# Designing a minibinder against a DUF309 protein

The target is a bacterial DUF309 domain-containing protein, possibly a single domain of it.

Target sequence: MQPLKPHQTVLWQQGLYCFNQGAYFEAHEIFEELWRSLPPPQKTSLQGLIQVAVACVHLHRQNERGARSLFKKAAQNLSTGPLPSGNQAALLKQIEAWLNWLEQSPDKRSEAPNWPSLAP

Starting minibinder, 94 residues: SRRERQRKLIRALKKLLRAMRKGKNPKAVLSLIEKLEEEFPDAVVFRFLRVAMKRAIEEGEEEDGDEEESDDSPFLFIIRFIVQAIRSLEEKWS

Modelled complex:
Amino acid sequence: MQPLKPHQTVLWQQGLYCFNQGAYFEAHEIFEELWRSLPPPQKTSLQGLIQVAVACVHLHRQNERGARSLFKKAAQNLSTGPLPSGNQAALLKQIEAWLNWLEQSPDKRSEAPNWPSLAP
Amino acid sequence: SRRERQRKLIRALKKLLRAMRKGKNPKAVLSLIEKLEEEFPDAVVFRFLRVAMKRAIEEGEEEDGDEEESDDSPFLFIIRFIVQAIRSLEEKWS
Repeated sequence: MQPLKPHQTVLWQQGLYCFNQGAYFEAHEIFEELWRSLPPPQKTSLQGLIQVAVACVHLHRQNERGARSLFKKAAQNLSTGPLPSGNQAALLKQIEAWLNWLEQSPDKRSEAPNWPSLAP
Repeated sequence: SRRERQRKLIRALKKLLRAMRKGKNPKAVLSLIEKLEEEFPDAVVFRFLRVAMKRAIEEGEEEDGDEEESDDSPFLFIIRFIVQAIRSLEEKWS
């Protein structure tokens, strides 16, 4: 992965802070600005992270169909290359847990997974 | 123009930085951030600052409700981000 320029690093850190605070709407807006400045390989993996953030916004709005669709796309895009930092494998496991949970009938569901985060 | 918008943005961030360094009431600083967010809707830095400032205020209230024993550690983090944002904008256009 090519190193981020200083202004891209600022955007990454700001978006990541919001994402890990559960401020997913704000995170997606910040990550979209970063995304516009990245070349295609890094663009695709960041698009995956944006899709996680927007899926979480949909979950907060009780739109499970929208969330499931975006989590599927996010898993594909996050598998294409590394993010600038963070435990991406753990994030992918969280996405799969959410997909499995969303596939269950509402009256047969276990406890919902933890909200996605991108740990160090 | 794009350069004019960037100059206005840098001036706004510097005004916010001065307010934070003077130790202005944290909720008043949050109101200023929200006002700047409306004035600069395309500047995502203020979305980050709103989230960070709200979290910093919450942490101060959670720590037992005591008056100030802390030395501005949560607000120092935000000050450093504002400085970094200003420098990043100045470097991009210099």

The target site is mostly helical, with nonpolar and aromatic groups (V10, Y17, C18, A23, I30) beside the acidic E26, E29 and E33. The binder faces it with helices 3 and 4. All structures and outcomes here are computed, not measured. Mutations are always in the binder, and each step starts from the best design so far.

## A52M and E67A

What do A52M and E67A do to affinity? They sharply reduce predicted affinity.

Binder A52 rests against target Y17, while E67 lies in a loop without steady contact. The variant has no reliable pose. Methionine may crowd Y17 in this setting, but neither mutation is tested alone.

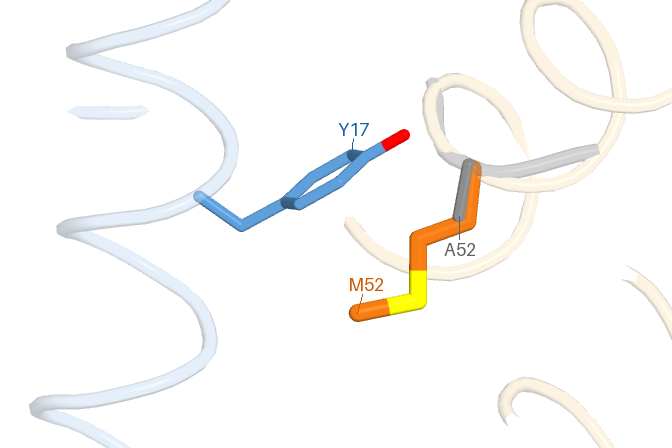
A52M is overlaid on the earlier pose beside target Y17, with the old side chain gray, the new orange and target residues blue. In every panel, a dashed line is a polar contact in that particular model; only those that persist from model to model count as bonds in the text.

## R47Y and R55E

How does the R47Y, R55E variant compare with the best design so far? Its predicted affinity falls far short.

Binder R47 forms a salt bridge with target E29, and R55 touches target Q21. No dependable pose remains. Trading positive charges for a ring and an acid plausibly suits this acidic site poorly.

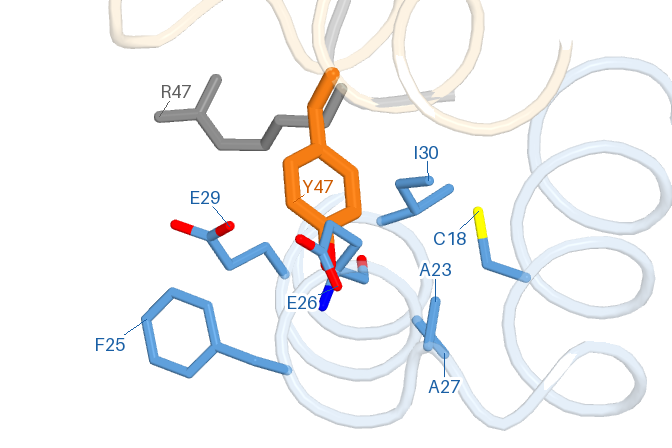
R47Y is overlaid on the earlier pose near target E26, E29 and I30.

## V29I and R47K

Should V29I with R47K be a priority? Yes, predicted binding rises, and both carry forward.

Lysine keeps the salt bridge to target E29, though it loses arginine's packing on E26. Binder Q84 gains a hydrogen bond to target Q13. Position 29, in helix 2, stays off the interface. Neither mutation can take sole credit.

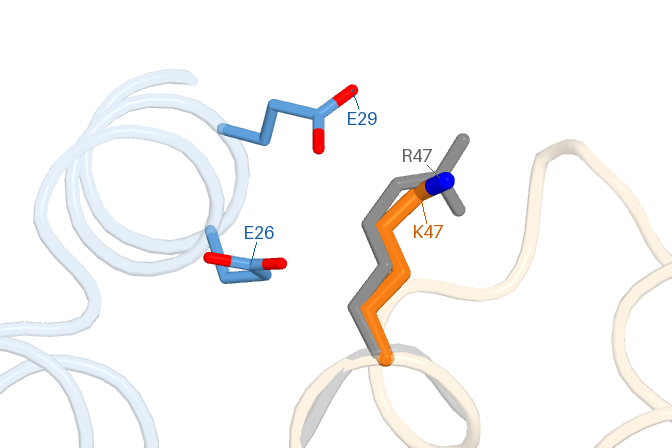
R47K is shown with target E26 and E29.

## V44R, E91F and K92S

Tighter or looser after V44R, E91F and K92S? Much looser, the prediction says.

Binder V44 packs against target I30 and E33. Arginine keeps these contacts and adds a salt bridge to E33 and a hydrogen bond to E29's backbone, but approaches the target's positive R36. Repulsion may offset those gains. In helix 4, F91 loses glutamate's faint touch on target P6, and position 92 stays out of contact.

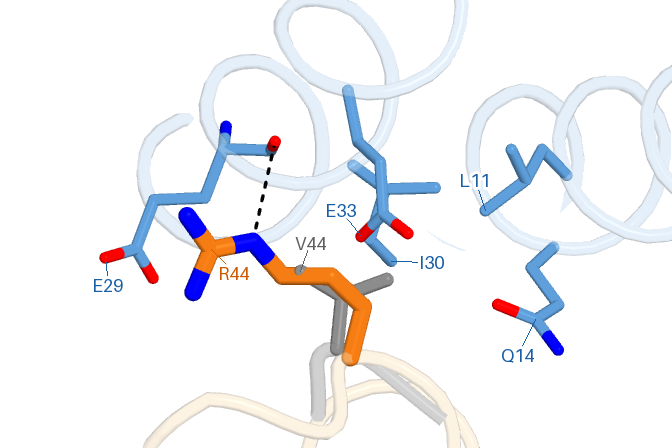
V44R is shown with target E29, I30 and E33.

## K47W, F77L and F81I

On a budget for improvements only, do K47W, F77L and F81I qualify? No, predicted binding drops steeply.

The binder gives up its charge partner for target E29, along with the rings that meet target Y17 (F77) and Q13 and Q14 (F81). The pose becomes uncertain, so the losses cannot be separated.

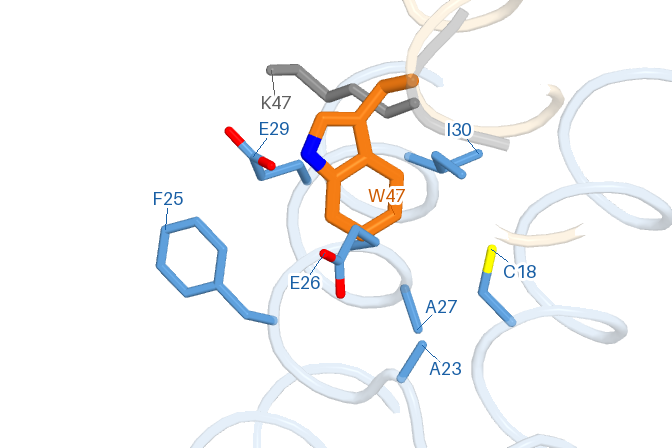
K47W is overlaid on the earlier pose near target E26, E29 and I30.

## A52M and Q84A

What is the likely effect of A52M with Q84A? A large loss in predicted binding.

Alanine cannot make binder Q84's hydrogen bond to target Q13 and has less reach toward V10. Methionine again adds bulk beside target Y17. Either could contribute, and no trustworthy pose emerges to distinguish them.

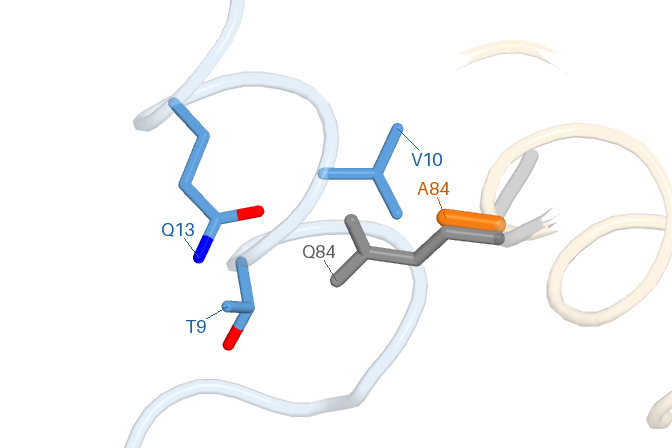
Q84A is overlaid on the earlier pose near target T9, V10 and Q13.

## V44Y, R55M and A85Y

What do V44Y, R55M and A85Y do to affinity? They greatly lower predicted affinity.

Binder Y44 still meets target I30 and E33, M55 still meets Q21, and Y85 now packs against V10. However, binder F48 loses target C18, F81 loses Q13, and Q84 loses V10. The bulky tyrosines may prop the surfaces apart.

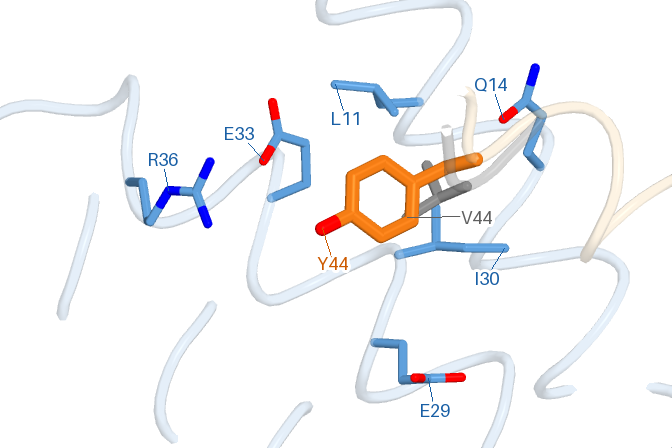
V44Y is shown with target I30, E33 and R36.

## R55V, F81N and S88G

How does the R55V, F81N, S88G variant compare? It outperforms the best design so far in predicted affinity and replaces it.

Valine keeps the contact with target Q21, while binder N81 and G88 only graze target Q14 and H7. Binder Q84 loses its hydrogen bond and its packing on V10, but E91 settles against target P6. Smaller side chains may let helix 4 sit differently, though the contacts do not fully explain the gain.

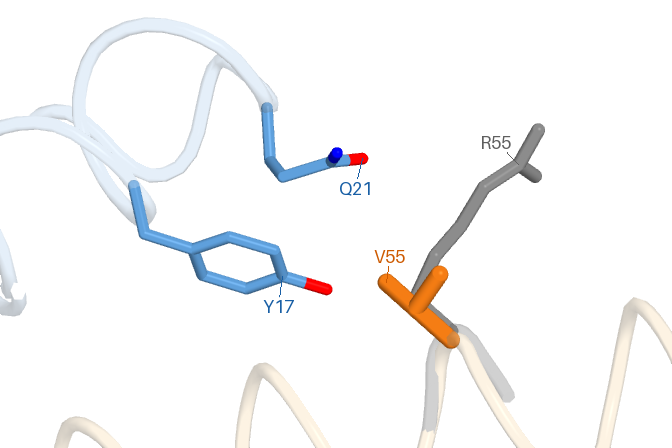
R55V is shown with target Y17 and Q21.

## F48K, A52N and E91M

Should F48K, A52N and E91M be a priority? No, predicted binding falls heavily.

Binder F48 lies against target Q14, Y17 and C18, with A52 also on Y17 and E91 on P6. The variant finds no convincing pose. Burying charged and polar groups against the target's ring is probably costly.

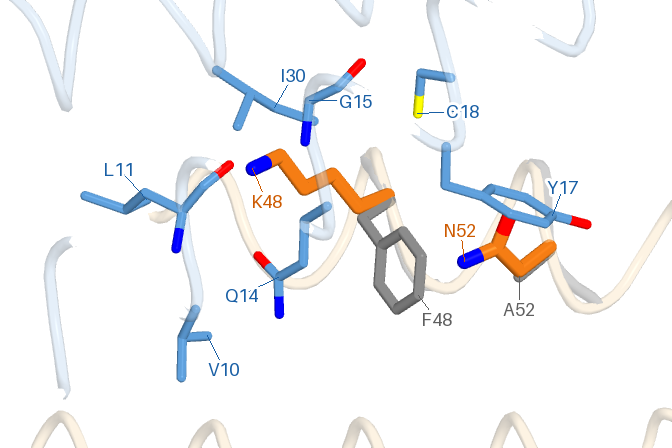
F48K and A52N are overlaid on the earlier pose near target Q14, Y17 and C18.

## V55T and F77Y

Tighter or looser after V55T and F77Y? Far looser, as modelled.

Both put a hydroxyl on a nonpolar contact, binder 55 against target Q21 and binder 77 against Y17. The pose is no longer reliable. A hydroxyl that sheds water without finding a partner could be responsible.

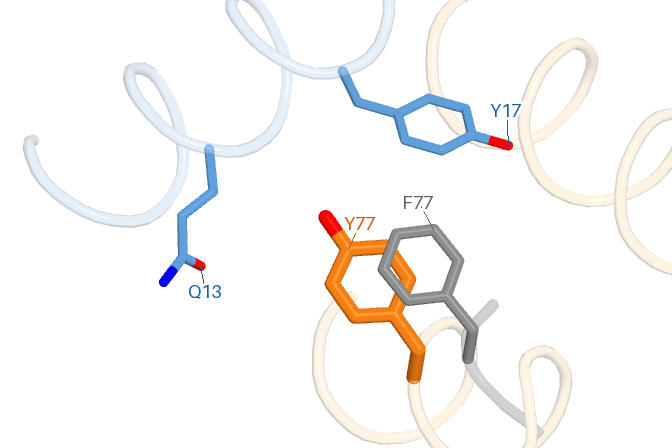
F77Y is shown with target Q13 and Y17.

## F48L, V55I and E91G

Do F48L, V55I and E91G earn a place in the budget? No, computed binding goes far down.

Leucine lacks the flat face binder F48 offers target Q14, Y17 and C18. Isoleucine adds bulk by target Q21, and glycine removes the side chain touching P6. With no dependable pose, the cause stays open, but greasiness alone appears insufficient.

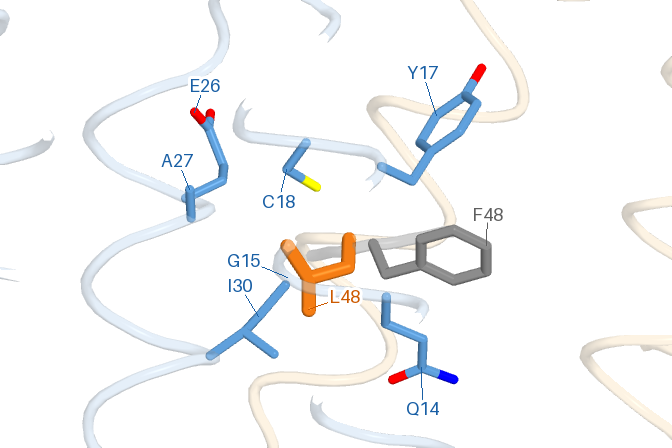
F48L is overlaid on the earlier pose near target Q14, Y17 and C18.

## Q6A, L9V and Q84A

What is the likely effect of Q6A, L9V and Q84A? A gain in predicted binding, and all three carry forward.

Binder positions 6 and 9, in helix 1, make no steady target contact. Q84 by now only brushes target V10 and Q13, so alanine, still brushing V10, has little to lose. That may explain why it is tolerated here, but not the gain.

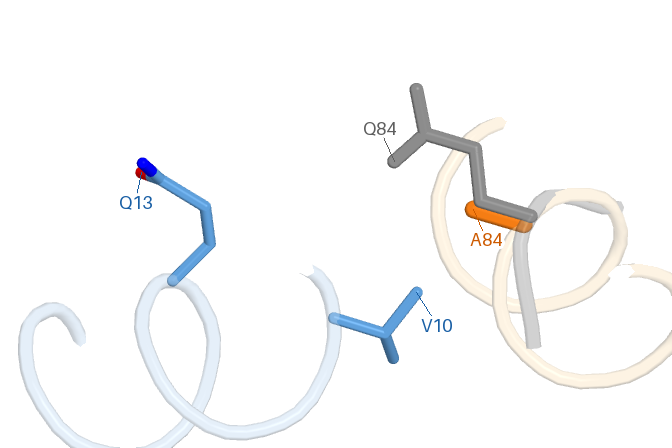
Q84A is shown with target V10 and Q13.

## K47L and K92H

What do K47L and K92H do to affinity? They cut predicted affinity severely.

In the best design so far, binder K47 touches target E26 and pairs with E29, while K92 rests on target H7. The variant has no reliable pose. Leucine cannot form the salt bridge, a plausible cause, though histidine may contribute.

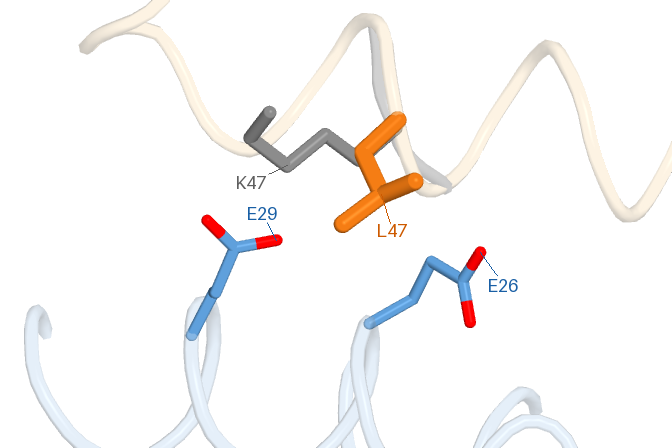
K47L is overlaid on the earlier pose near target E26 and E29.

## G60V and D72E

How does the G60V, D72E variant compare? It closely matches the best design so far in predicted affinity and is not kept.

Neither binder position, in helix 3 and a loop respectively, steadily touches the target before or after.

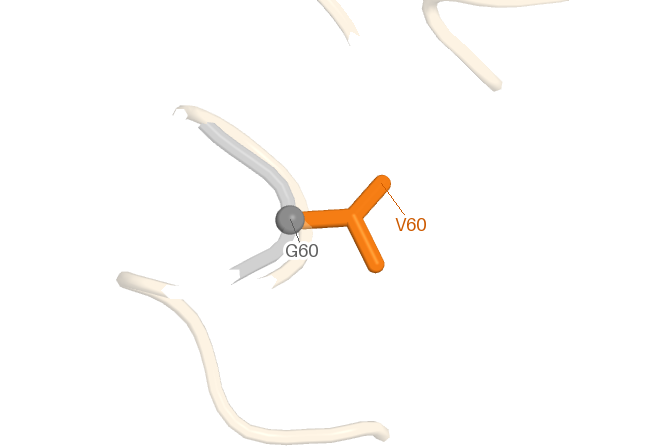
G60V is shown with no target residue close enough to draw.

## E34L and W93Y

Should E34L and W93Y be a priority? Not particularly, as predicted binding is about unchanged, and they are dropped.

These binder positions, in helices 2 and 4, stay off the interface, which probably explains their tolerance.

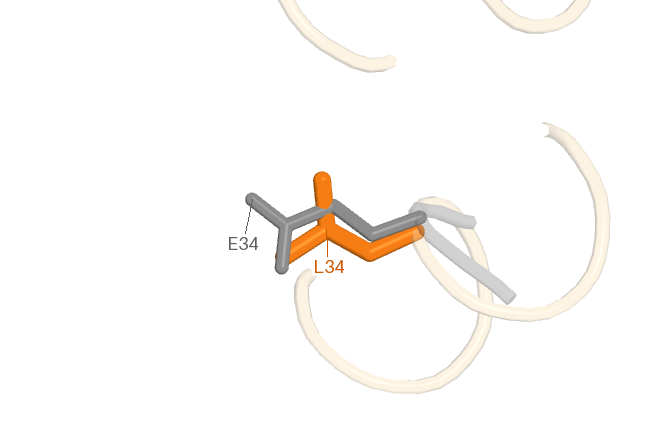
E34L is shown with no target residue within drawing range.

## A52M, A56F and D64G

Tighter or looser after A52M, A56F and D64G? Neither, really, by prediction, so the best design so far stands.

Binder M52 packs against target Y17 as alanine does, and positions 56 and 64 make no steady contact. Binder V51 gains Y17, while F77 loses it and V44 loses target E33. Methionine therefore can fit, perhaps depending on the surrounding mutations.

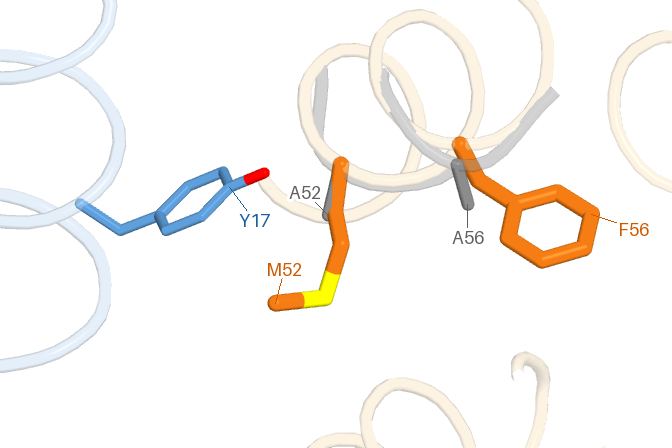
A52M and A56F are shown with target Y17.

## V51R and A85Y

Are V51R and A85Y worth the budget? No, predicted binding declines sharply.

Binder V51 nestles against target C18, A23 and E26, and A85 grazes V10 and Q14. Neither replacement holds a steady contact, the pose shifts, and binder E91 leaves target P6. Arginine may be too large for valine's niche, although the tyrosine could also displace the binder.

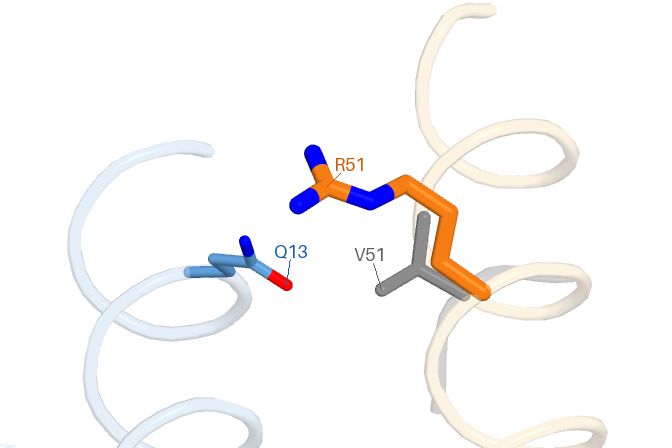
V51R is shown near target Q13, with the old binder overlaid on the new pose.

## F48M, R50S and E91K

What is the likely effect of F48M, R50S and E91K? A major loss in predicted binding.

The binder loses F48's ring, R50's salt bridge to target E26, and the glutamate that now hydrogen-bonds to target H7. Any of these could matter, and no credible pose remains.

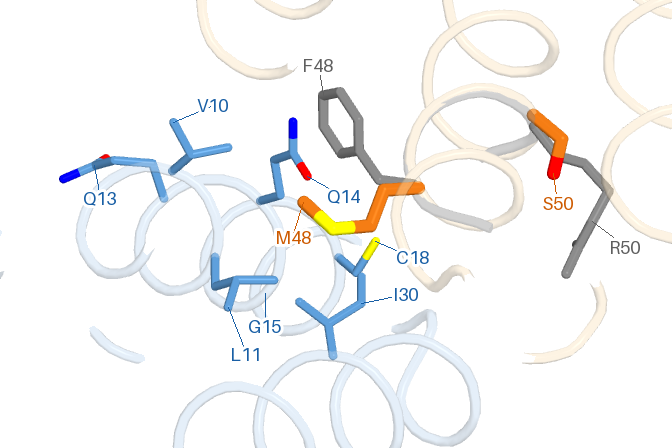
F48M and R50S are overlaid on the earlier pose near target Q14, C18 and I30.

## R21K and S31A

What do R21K and S31A do to affinity? They leave predicted affinity about the same and are not kept.

Both are mild changes, in binder helices 1 and 2, without steady target contact before or after.

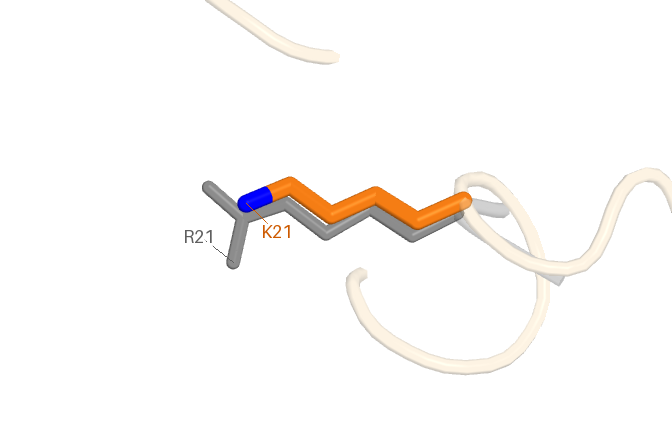
R21K is shown with no target residue near enough to appear.

## What this target wants

The best design overall carries Q6A, L9V, V29I, R47K, R55V, F81N, Q84A and S88G. Its predicted binding is far better than the start's, with a confidently modelled interface.

Final sequence: SRRERARKVIRALKKLLRAMRKGKNPKAILSLIEKLEEEFPDAVVFKFLRVAMKVAIEEGEEEDGDEEESDDSPFLFIIRNIVAAIRGLEEKWS

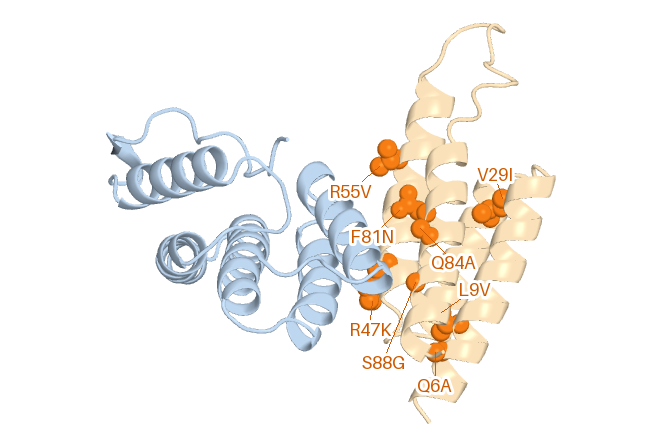
The final complex has the target in pale blue, the binder in pale orange and side chains differing from the start as orange spheres.

Binder helix 3 carries most of the interface. The predictions favor aromatic F48 against target Q14, Y17 and C18, with compact nonpolar neighbors: V44 on target I30 and E33, V51 on C18, A23 and E26, and A52 on Y17, where methionine can also fit. They favor positive side chains at binder 47 and 50, paired with target E29 and E26.

In helix 4, they favor F77 against target Y17, E91 against P6 and H7, and K92 against H7, with smaller side chains at 81, 84 and 88. Valine suits binder position 55.

Because mutations come in groups, the cautions are inferences. The predictions argue against removing either salt bridge, replacing F48 or E91, placing bulk at 44, 51 or 85, and adding hydroxyls at 55 and 77 together.